# Designing a minibinder against a ribonuclease P protein

The surface we are looking at belongs to the ribonuclease P protein component of a Flavobacteriaceae bacterium. It joins an aromatic helix to neighboring strands, with lysines and arginines around the edge. A helical minibinder of 74 residues covered it.

Target sequence: MTHGLPKDERLKGRHWFGVLFQQGQSIKRFPLKLVHTPVTDTPHNLFGVSVPKRNVPKAVNRNRIKRQIREAYRLNKSLAGTQEFGALFFIYQGRESLPYARIEQAVKDLLMRYAQTKKVVDEA

Starting binder: MTREEIAERFLELFDFDLDQEDSPEGIEEVFAEFSAALERLAESGQITEAEARDVRRIMREDVDLYKEELAEAQ

This is the structural model for those sequences.
Amino acid sequence: MTHGLPKDERLKGRHWFGVLFQQGQSIKRFPLKLVHTPVTDTPHNLFGVSVPKRNVPKAVNRNRIKRQIREAYRLNKSLAGTQEFGALFFIYQGRESLPYARIEQAVKDLLMRYAQTKKVVDEA
Amino acid sequence: MTREEIAERFLELFDFDLDQEDSPEGIEEVFAEFSAALERLAESGQITEAEARDVRRIMREDVDLYKEELAEAQ
């Protein structure tokens, strides 16, 4: 079993601009925001991450944070559920680097809340 | 969404698309596409012309930095 983040599970940025811009819903758990929208043409979720330059000016810090978020997602992506997949766009909202444990806790919380959002919609 | 929220999400998606490019040419293509989209937002009144100019300035600064980062990775 691979714990990787395969290319087919990654958001293709230009493809998703219009949909995420207009239709994306968001949930927050500091230091992360998750913007998400349903997908219907893949057998899995799609992952993307942004660390805005306005929040984290230095590239080395942005790259470290992106790696932390990707690792946390890779290890915990099953928490998003196994049905009704989505494009999952994580955005870092902090101004400085944080310990990996803080990043992982936020990713896990957001994925679990995302999965619960889908259950509420299904029951309605 | 407020004008501030529109500008914020626009820049978040811009940064995301830049991060996926591995060439200066691709980065400039992303800049051109987003500049055209930004112009349309201003023309439709979703943001002001002043806000569009500020966003475009930020976009250019980001492009320059990403291109510099690519060059250093060579």
């Amino acid at each position: 079993m691979t714990h990787g983040l395969p290319k087919d599970e990654r958001l293709k940025g230009r493809h998703w601009f219009g949909v995420l811009f207009q239709q994306g819903q968001s949930i927050k758990r500091f230091p992360l925001k998750l913007v998400h929208t349903p997908v219907t043409d893949t057998p899995h979720n799609l992952f993307g991450v942004s660390v805005p330059k306005r929040n984290v000016p230095k590239a080395v810090n942005r790259n470290r944070i992106k790696r932390q978020i990707r690792e946390a997602y890779r290890l915990n992506k099953s928490l998003a559920g196994t049905q009704e997949f989505g494009a999952l766009f994580f955005i870092y909202q902090g101004r400085e680097s944080l310990p990996y444990a803080r990043i992982e806790q936020a990713v896990k919380d957001l994925l679990m809340r995302y999965a619960q959002t889908k259950k509420v919609v299904d029951e309605a | 969404m407020t004008r501030e929220e529109i500008a914020e999400r626009f820049l978040e998606l811009f940064d995301f698309d830049l991060d996926q490019e591995d060439s200066p040419e691709g980065i400039e293509e992303v800049f051109a596409e987003f500049s055209a989209a930004l112009e349309r937002l201003a023309e439709s009144g979703q943001i002001t012309e002043a806000e569009a100019r500020d966003v475009r300035r930020i976009m250019r600064e980001d492009v320059d930095l990403y291109k510099e980062e690519l060059a250093e990775a060579q």

All structures were computed, and each change in binding reflects how a structure prediction model judged the interface, with nothing measured. Each step mutated the best binder design so far.

## Arg9Tyr, Glu29Asp, Leu41Ile and Glu69Asn

These four mutations were predicted to diminish binding. Binder Arg9 had hydrogen-bonded to the target's backbone, Leu41 had rested on target Phe21, and the glutamates had paired with target Arg14 and Arg62. The variant could not be placed reliably, so no single cause emerged.

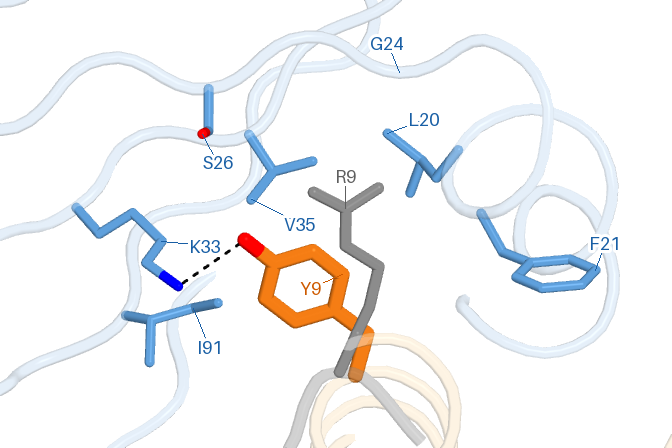
Arg9Tyr near target Leu20, Phe21 and Gly24, with the old side chain gray, the new one orange and target residues blue. Throughout, dashed lines are the polar contacts of just the one model drawn; the text goes by what most predictions agree on, which may be fewer bonds.

## Phe10Leu, Ile58Ala and Gln74Glu

This trio left predicted binding about the same and was not kept. In the first helix, leucine held one of phenylalanine's two partners, target Phe17, and gave up Phe21. The other two positions had little or no contact to lose.

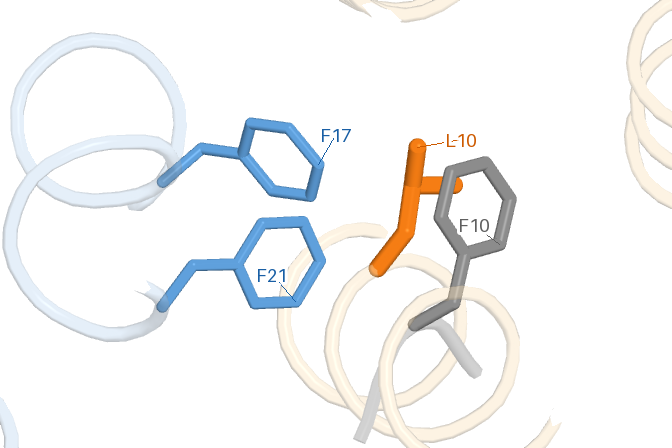
Phe10Leu beside target Phe17 and Phe21.

## Asp15Ile

With Asp15Ile, the binder was predicted to bind more tightly, and we kept it. Aspartate had hydrogen-bonded to target Ser50, which isoleucine only grazed, while binder Arg9 gained contact with target Val35. Perhaps a charge was costly to bury here, but the contacts did not settle that.

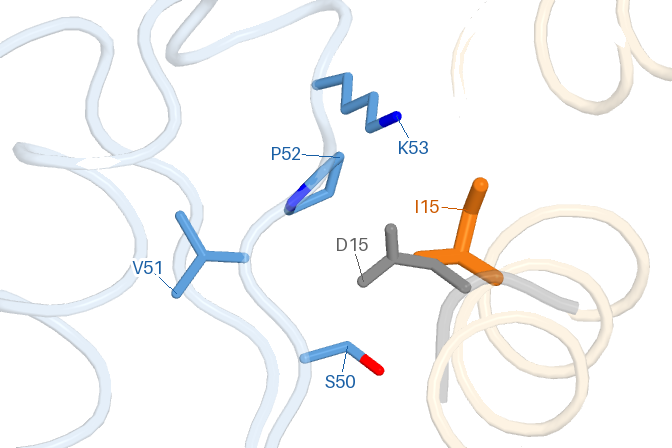
Asp15Ile beside target Ser50 and Pro52.

## Glu29Arg, Val30Gln, Phe34Gln and Glu69Tyr

This variant was expected to be a much weaker binder. The glutamates had formed salt bridges with target Arg14, Lys53 and Arg62, and binder Phe34 had lain against target Phe17. No dependable pose remained, although trading acids away, one for arginine, plausibly suited this basic surface poorly.

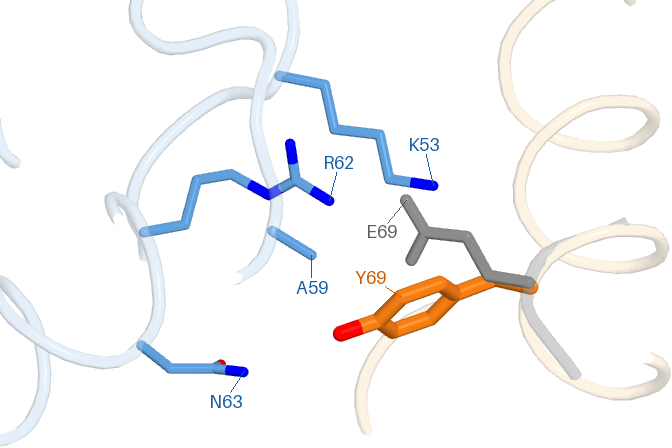
Glu69Tyr, overlaid on the earlier design's pose, near target Lys53 and Arg62.

## Asp17Val and Gln20Glu

The pair was computed to be favorable and became the best design so far. Valine touched target Gly13 as well as Arg14. Glutamate hydrogen-bonded to the backbone of both, where glutamine had reached only Gly13, and leaned on target Lys12. Acids often suit the exposed amide groups where a helix begins, though either mutation could have supplied the gain.

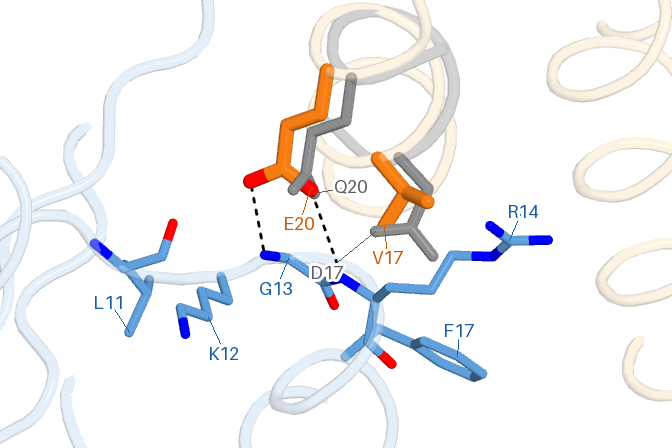
Asp17Val and Gln20Glu around target Lys12, Gly13 and Arg14.

## Arg9Glu, Leu13Val, Ile15His and Glu20Ser

Together, these were predicted to diminish binding sharply. They replaced two residues that bonded to the target's backbone and shortened binder Leu13, which had nestled among hydrophobic side chains. The model found no convincing arrangement, leaving the new contacts unknown.

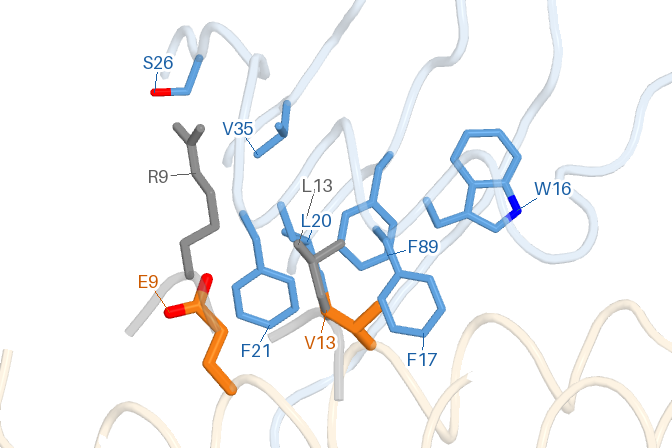
Leu13Val and Arg9Glu near target Phe17, Leu20, Phe21 and Phe89.

## Leu13Ala

Leu13Ala alone was expected to make a weaker binder. Leucine had packed against target Phe17, Leu20, Phe21 and Phe89, whereas alanine merely brushed the two phenylalanines of the target's helix. A methyl group was probably too small to fill this hydrophobic patch.

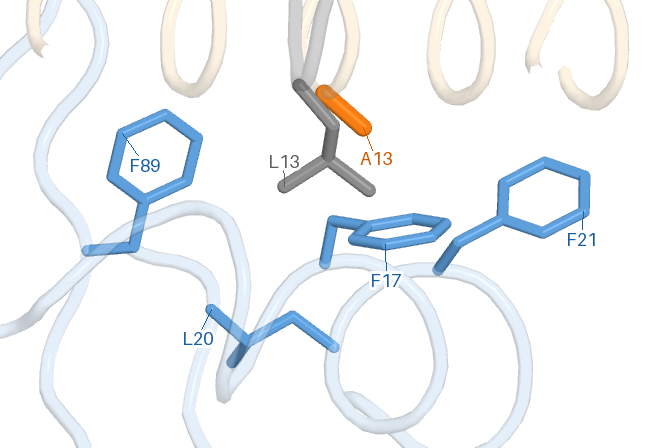
Leu13Ala among target Phe17, Leu20, Phe21 and Phe89.

## Asp19Glu, Ala37Phe and Leu65Met

This combination was predicted to bind much more tightly and was carried forward. The longer Glu19 kept the salt bridge to target Lys66 and added hydrogen bonds to Ser50 and the Val51 backbone. From the binder's second helix, Phe37 reached target Phe17 and Phe21, where alanine had made no lasting contact. Binder Met65 lay against target Lys53, as leucine had. Both the added bonds and the aromatic packing may have helped.

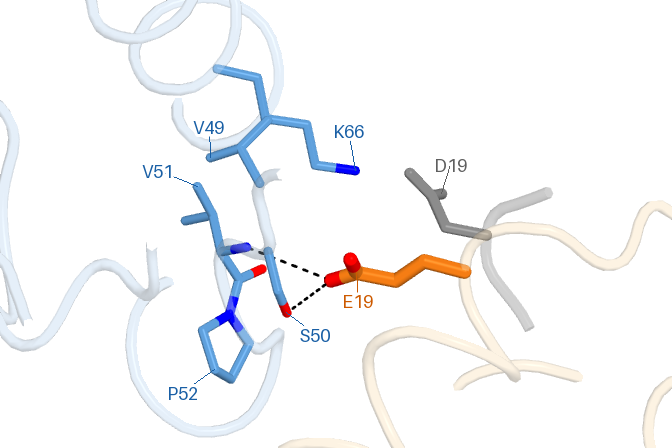
Asp19Glu beside target Ser50, Val51 and Lys66.

## Glu12Asp and Glu29Asp

Shortening these two acids was computed to be unfavorable. Binder Asp12 still paired with target Lys33 and added Arg54, while position 29 remained marginal. Elsewhere, binder Arg9, Ile15 and Phe16 each lost a packing contact, suggesting a subtly poorer fit along the first helix.

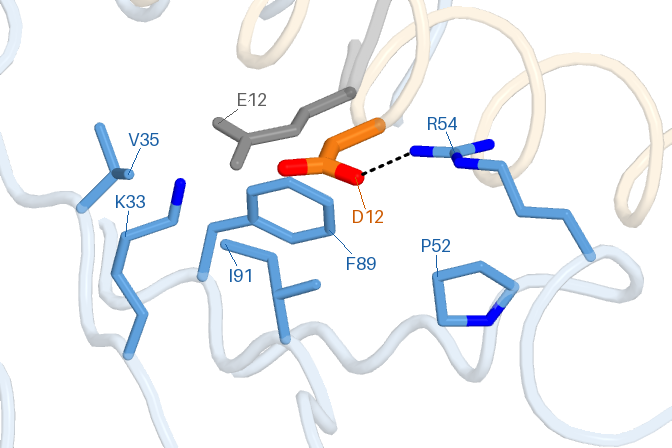
Glu12Asp near target Lys33, Arg54 and Ile91.

## Ile6Tyr, Glu12Asp, Val17Tyr and Glu20Gln

The resulting design was predicted to bind far more weakly. The tyrosines kept their predecessors' partners, and binder Tyr17 even added backbone hydrogen bonds. But Asp12 lost the salt bridge to target Lys33, and Gln20 lost the bonds to target Gly13 and Arg14. Those losses may have outweighed the new contacts.

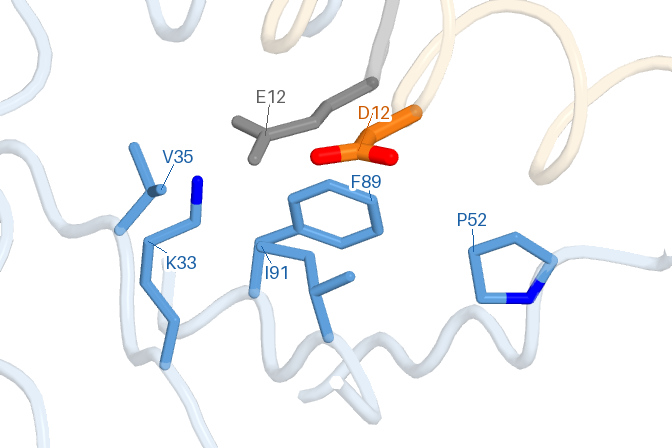
Glu12Asp near target Lys33, Phe89 and Ile91.

## Arg9Phe

On its own, Arg9Phe was predicted to diminish binding. The ring packed against target Leu20, Phe21, Val35 and Ile91, but could not reproduce arginine's hydrogen bonds to the backbone of Leu20, Phe21 and Gly24. Extra hydrophobic contact apparently did not replace a donor for those carbonyls.

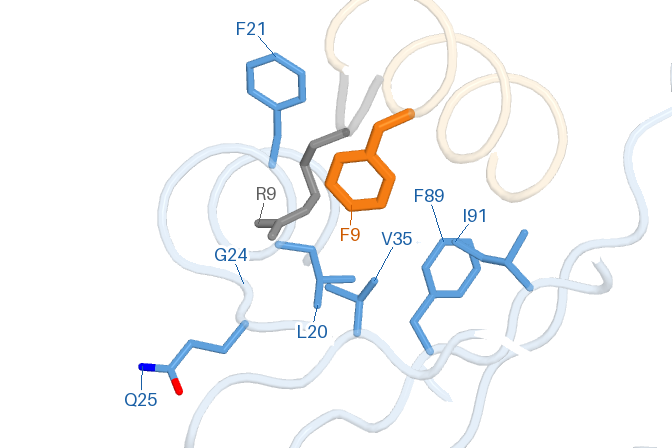
Arg9Phe among target Leu20, Phe21, Gly24 and Val35.

## Met1Thr, Phe16Met, Glu20Asp and Glu29Leu

These mutations were computed to be strongly unfavorable. Binder Phe16 had spanned target Leu11, Gly13, Phe89 and the strand from Gly48 to Ser50. Methionine left that strand and Leu11 for the target's helix, while Asp20 kept only the bond to target Gly13. Positions 1 and 29 had offered little contact, so the central changes were the likelier causes.

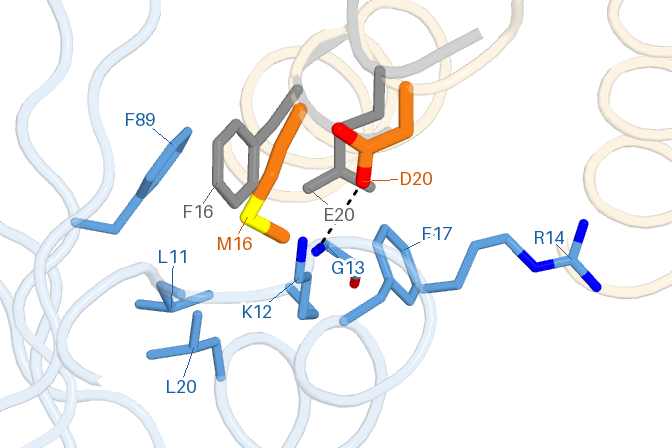
Phe16Met and Glu20Asp near target Leu11, Gly13, Arg14 and Phe89.

## Phe10Leu, Ile27Tyr, Arg40Lys and Ile58Arg

This set was predicted to boost binding, and we kept it. Binder Leu10 retained contact with target Phe21, Arg58 only skimmed target Arg54, and the other two stayed off the interface. Binder Val17, Glu33 and Phe37 gained contacts with the target's helix, so the benefit may have been indirect.

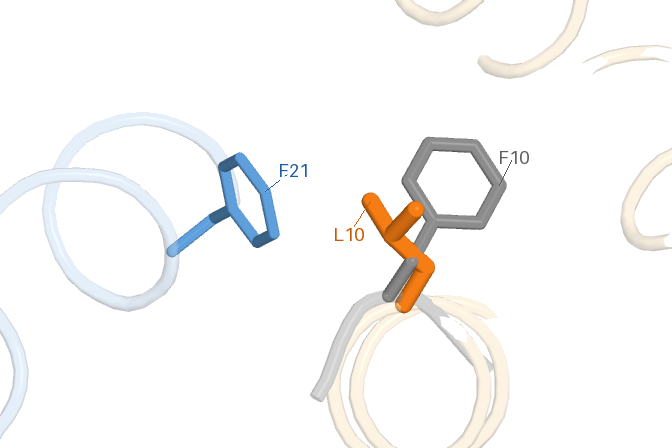
Phe10Leu beside target Phe21.

## Arg9Tyr, Leu10Arg, Leu13Phe and Glu69Lys

A much weaker binder was expected from this group. The three new residues in the first helix all touched the target, but the pose shifted and binder Glu12 lost its salt bridge to target Lys33. Charge reversal at binder position 69 removed the bridges to target Lys53 and Arg62. Repulsion there and crowding at position 13 were both plausible.

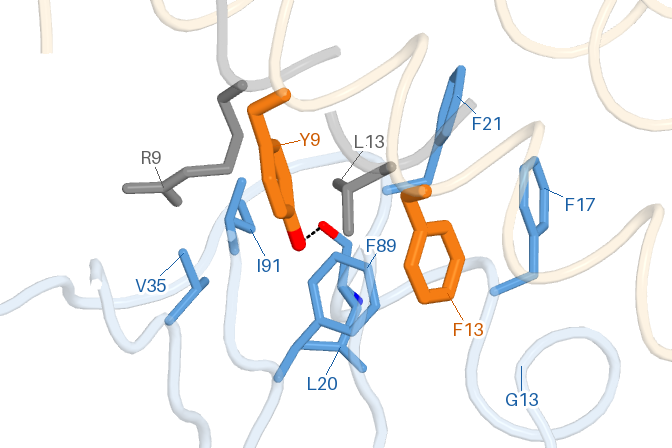
Arg9Tyr and Leu13Phe near target Phe17, Leu20, Phe21 and Phe89.

## Ile6Thr, Ala7Lys, Glu51Asp and Ala73Ser

With these, the design was predicted to bind more tightly and became the best so far. Binder Thr6 touched target Phe21 as isoleucine had, the other three made no sustained contact, and Arg9 stopped packing against Phe21. The contacts did not explain the gain.

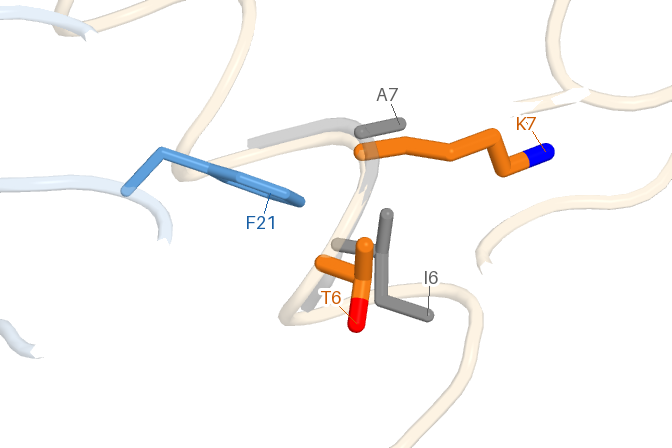
Ile6Thr and Ala7Lys, shown with target Phe21.

## Glu12Asp, Ile15Asp, Phe37Glu and Gln46Glu

This more acidic variant was predicted to bind far more weakly. Binder Asp12 swapped target Lys33 for Arg54, Asp15 loosened the contact with target Pro52, and Glu46 lost a hydrogen bond to target Gln22. Glu37 kept only target Phe17, giving up Gly18 and Phe21. Even on a basic target, charge seemed a poor substitute for hydrophobic packing.

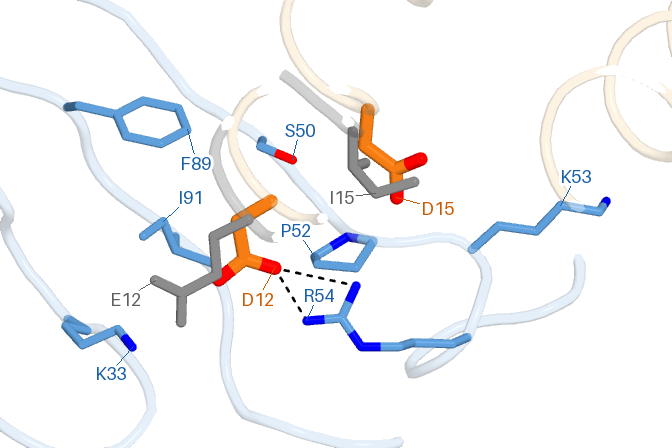
Glu12Asp and Ile15Asp near target Lys33, Pro52 and Arg54.

## What this target wants

The best design overall came from the step containing Ile6Thr and was predicted to bind much more tightly than the start.

Final binder: MTREETKERLLELFIFVLEEEDSPEGYEEVFAEFSAFLEKLAESGQITEADARDVRRRMREDVDMYKEELAESQ

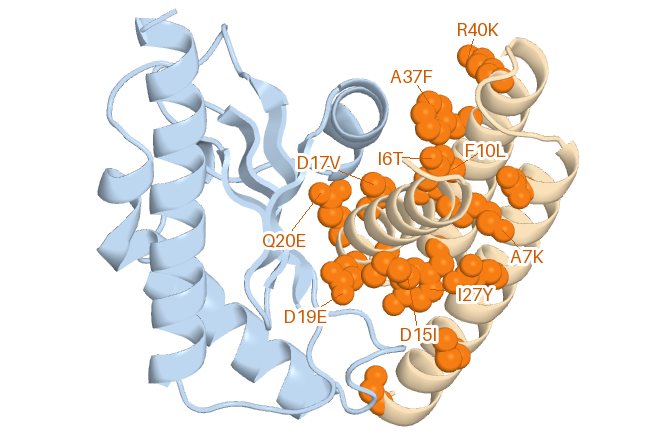
The final complex, with the target pale blue, the binder pale orange and side chains that differ from the start as orange spheres.

The predictions favored a hydrophobic center: binder Leu13 and Phe37 against target Phe17 and Phe21, Phe16 reaching the target's strands, and Ile15 beside target Pro52. At binder position 9, they preferred arginine to phenylalanine, although its backbone hydrogen bonds did not persist in the final model.

Around that center, they favored glutamates: binder Glu12 for target Lys33, Glu19 for Ser50 and Lys66, Glu20 for the Gly13 and Arg14 backbone, and Glu69 for Lys53 and Arg62. These preferences, like those for Phe16 and Phe37, rested on combined mutations and were less certain. The changes to avoid, by these predictions, were shrinking binder Leu13, shortening Glu12 or Glu20, removing the acid at position 69, and putting charges into the hydrophobic center.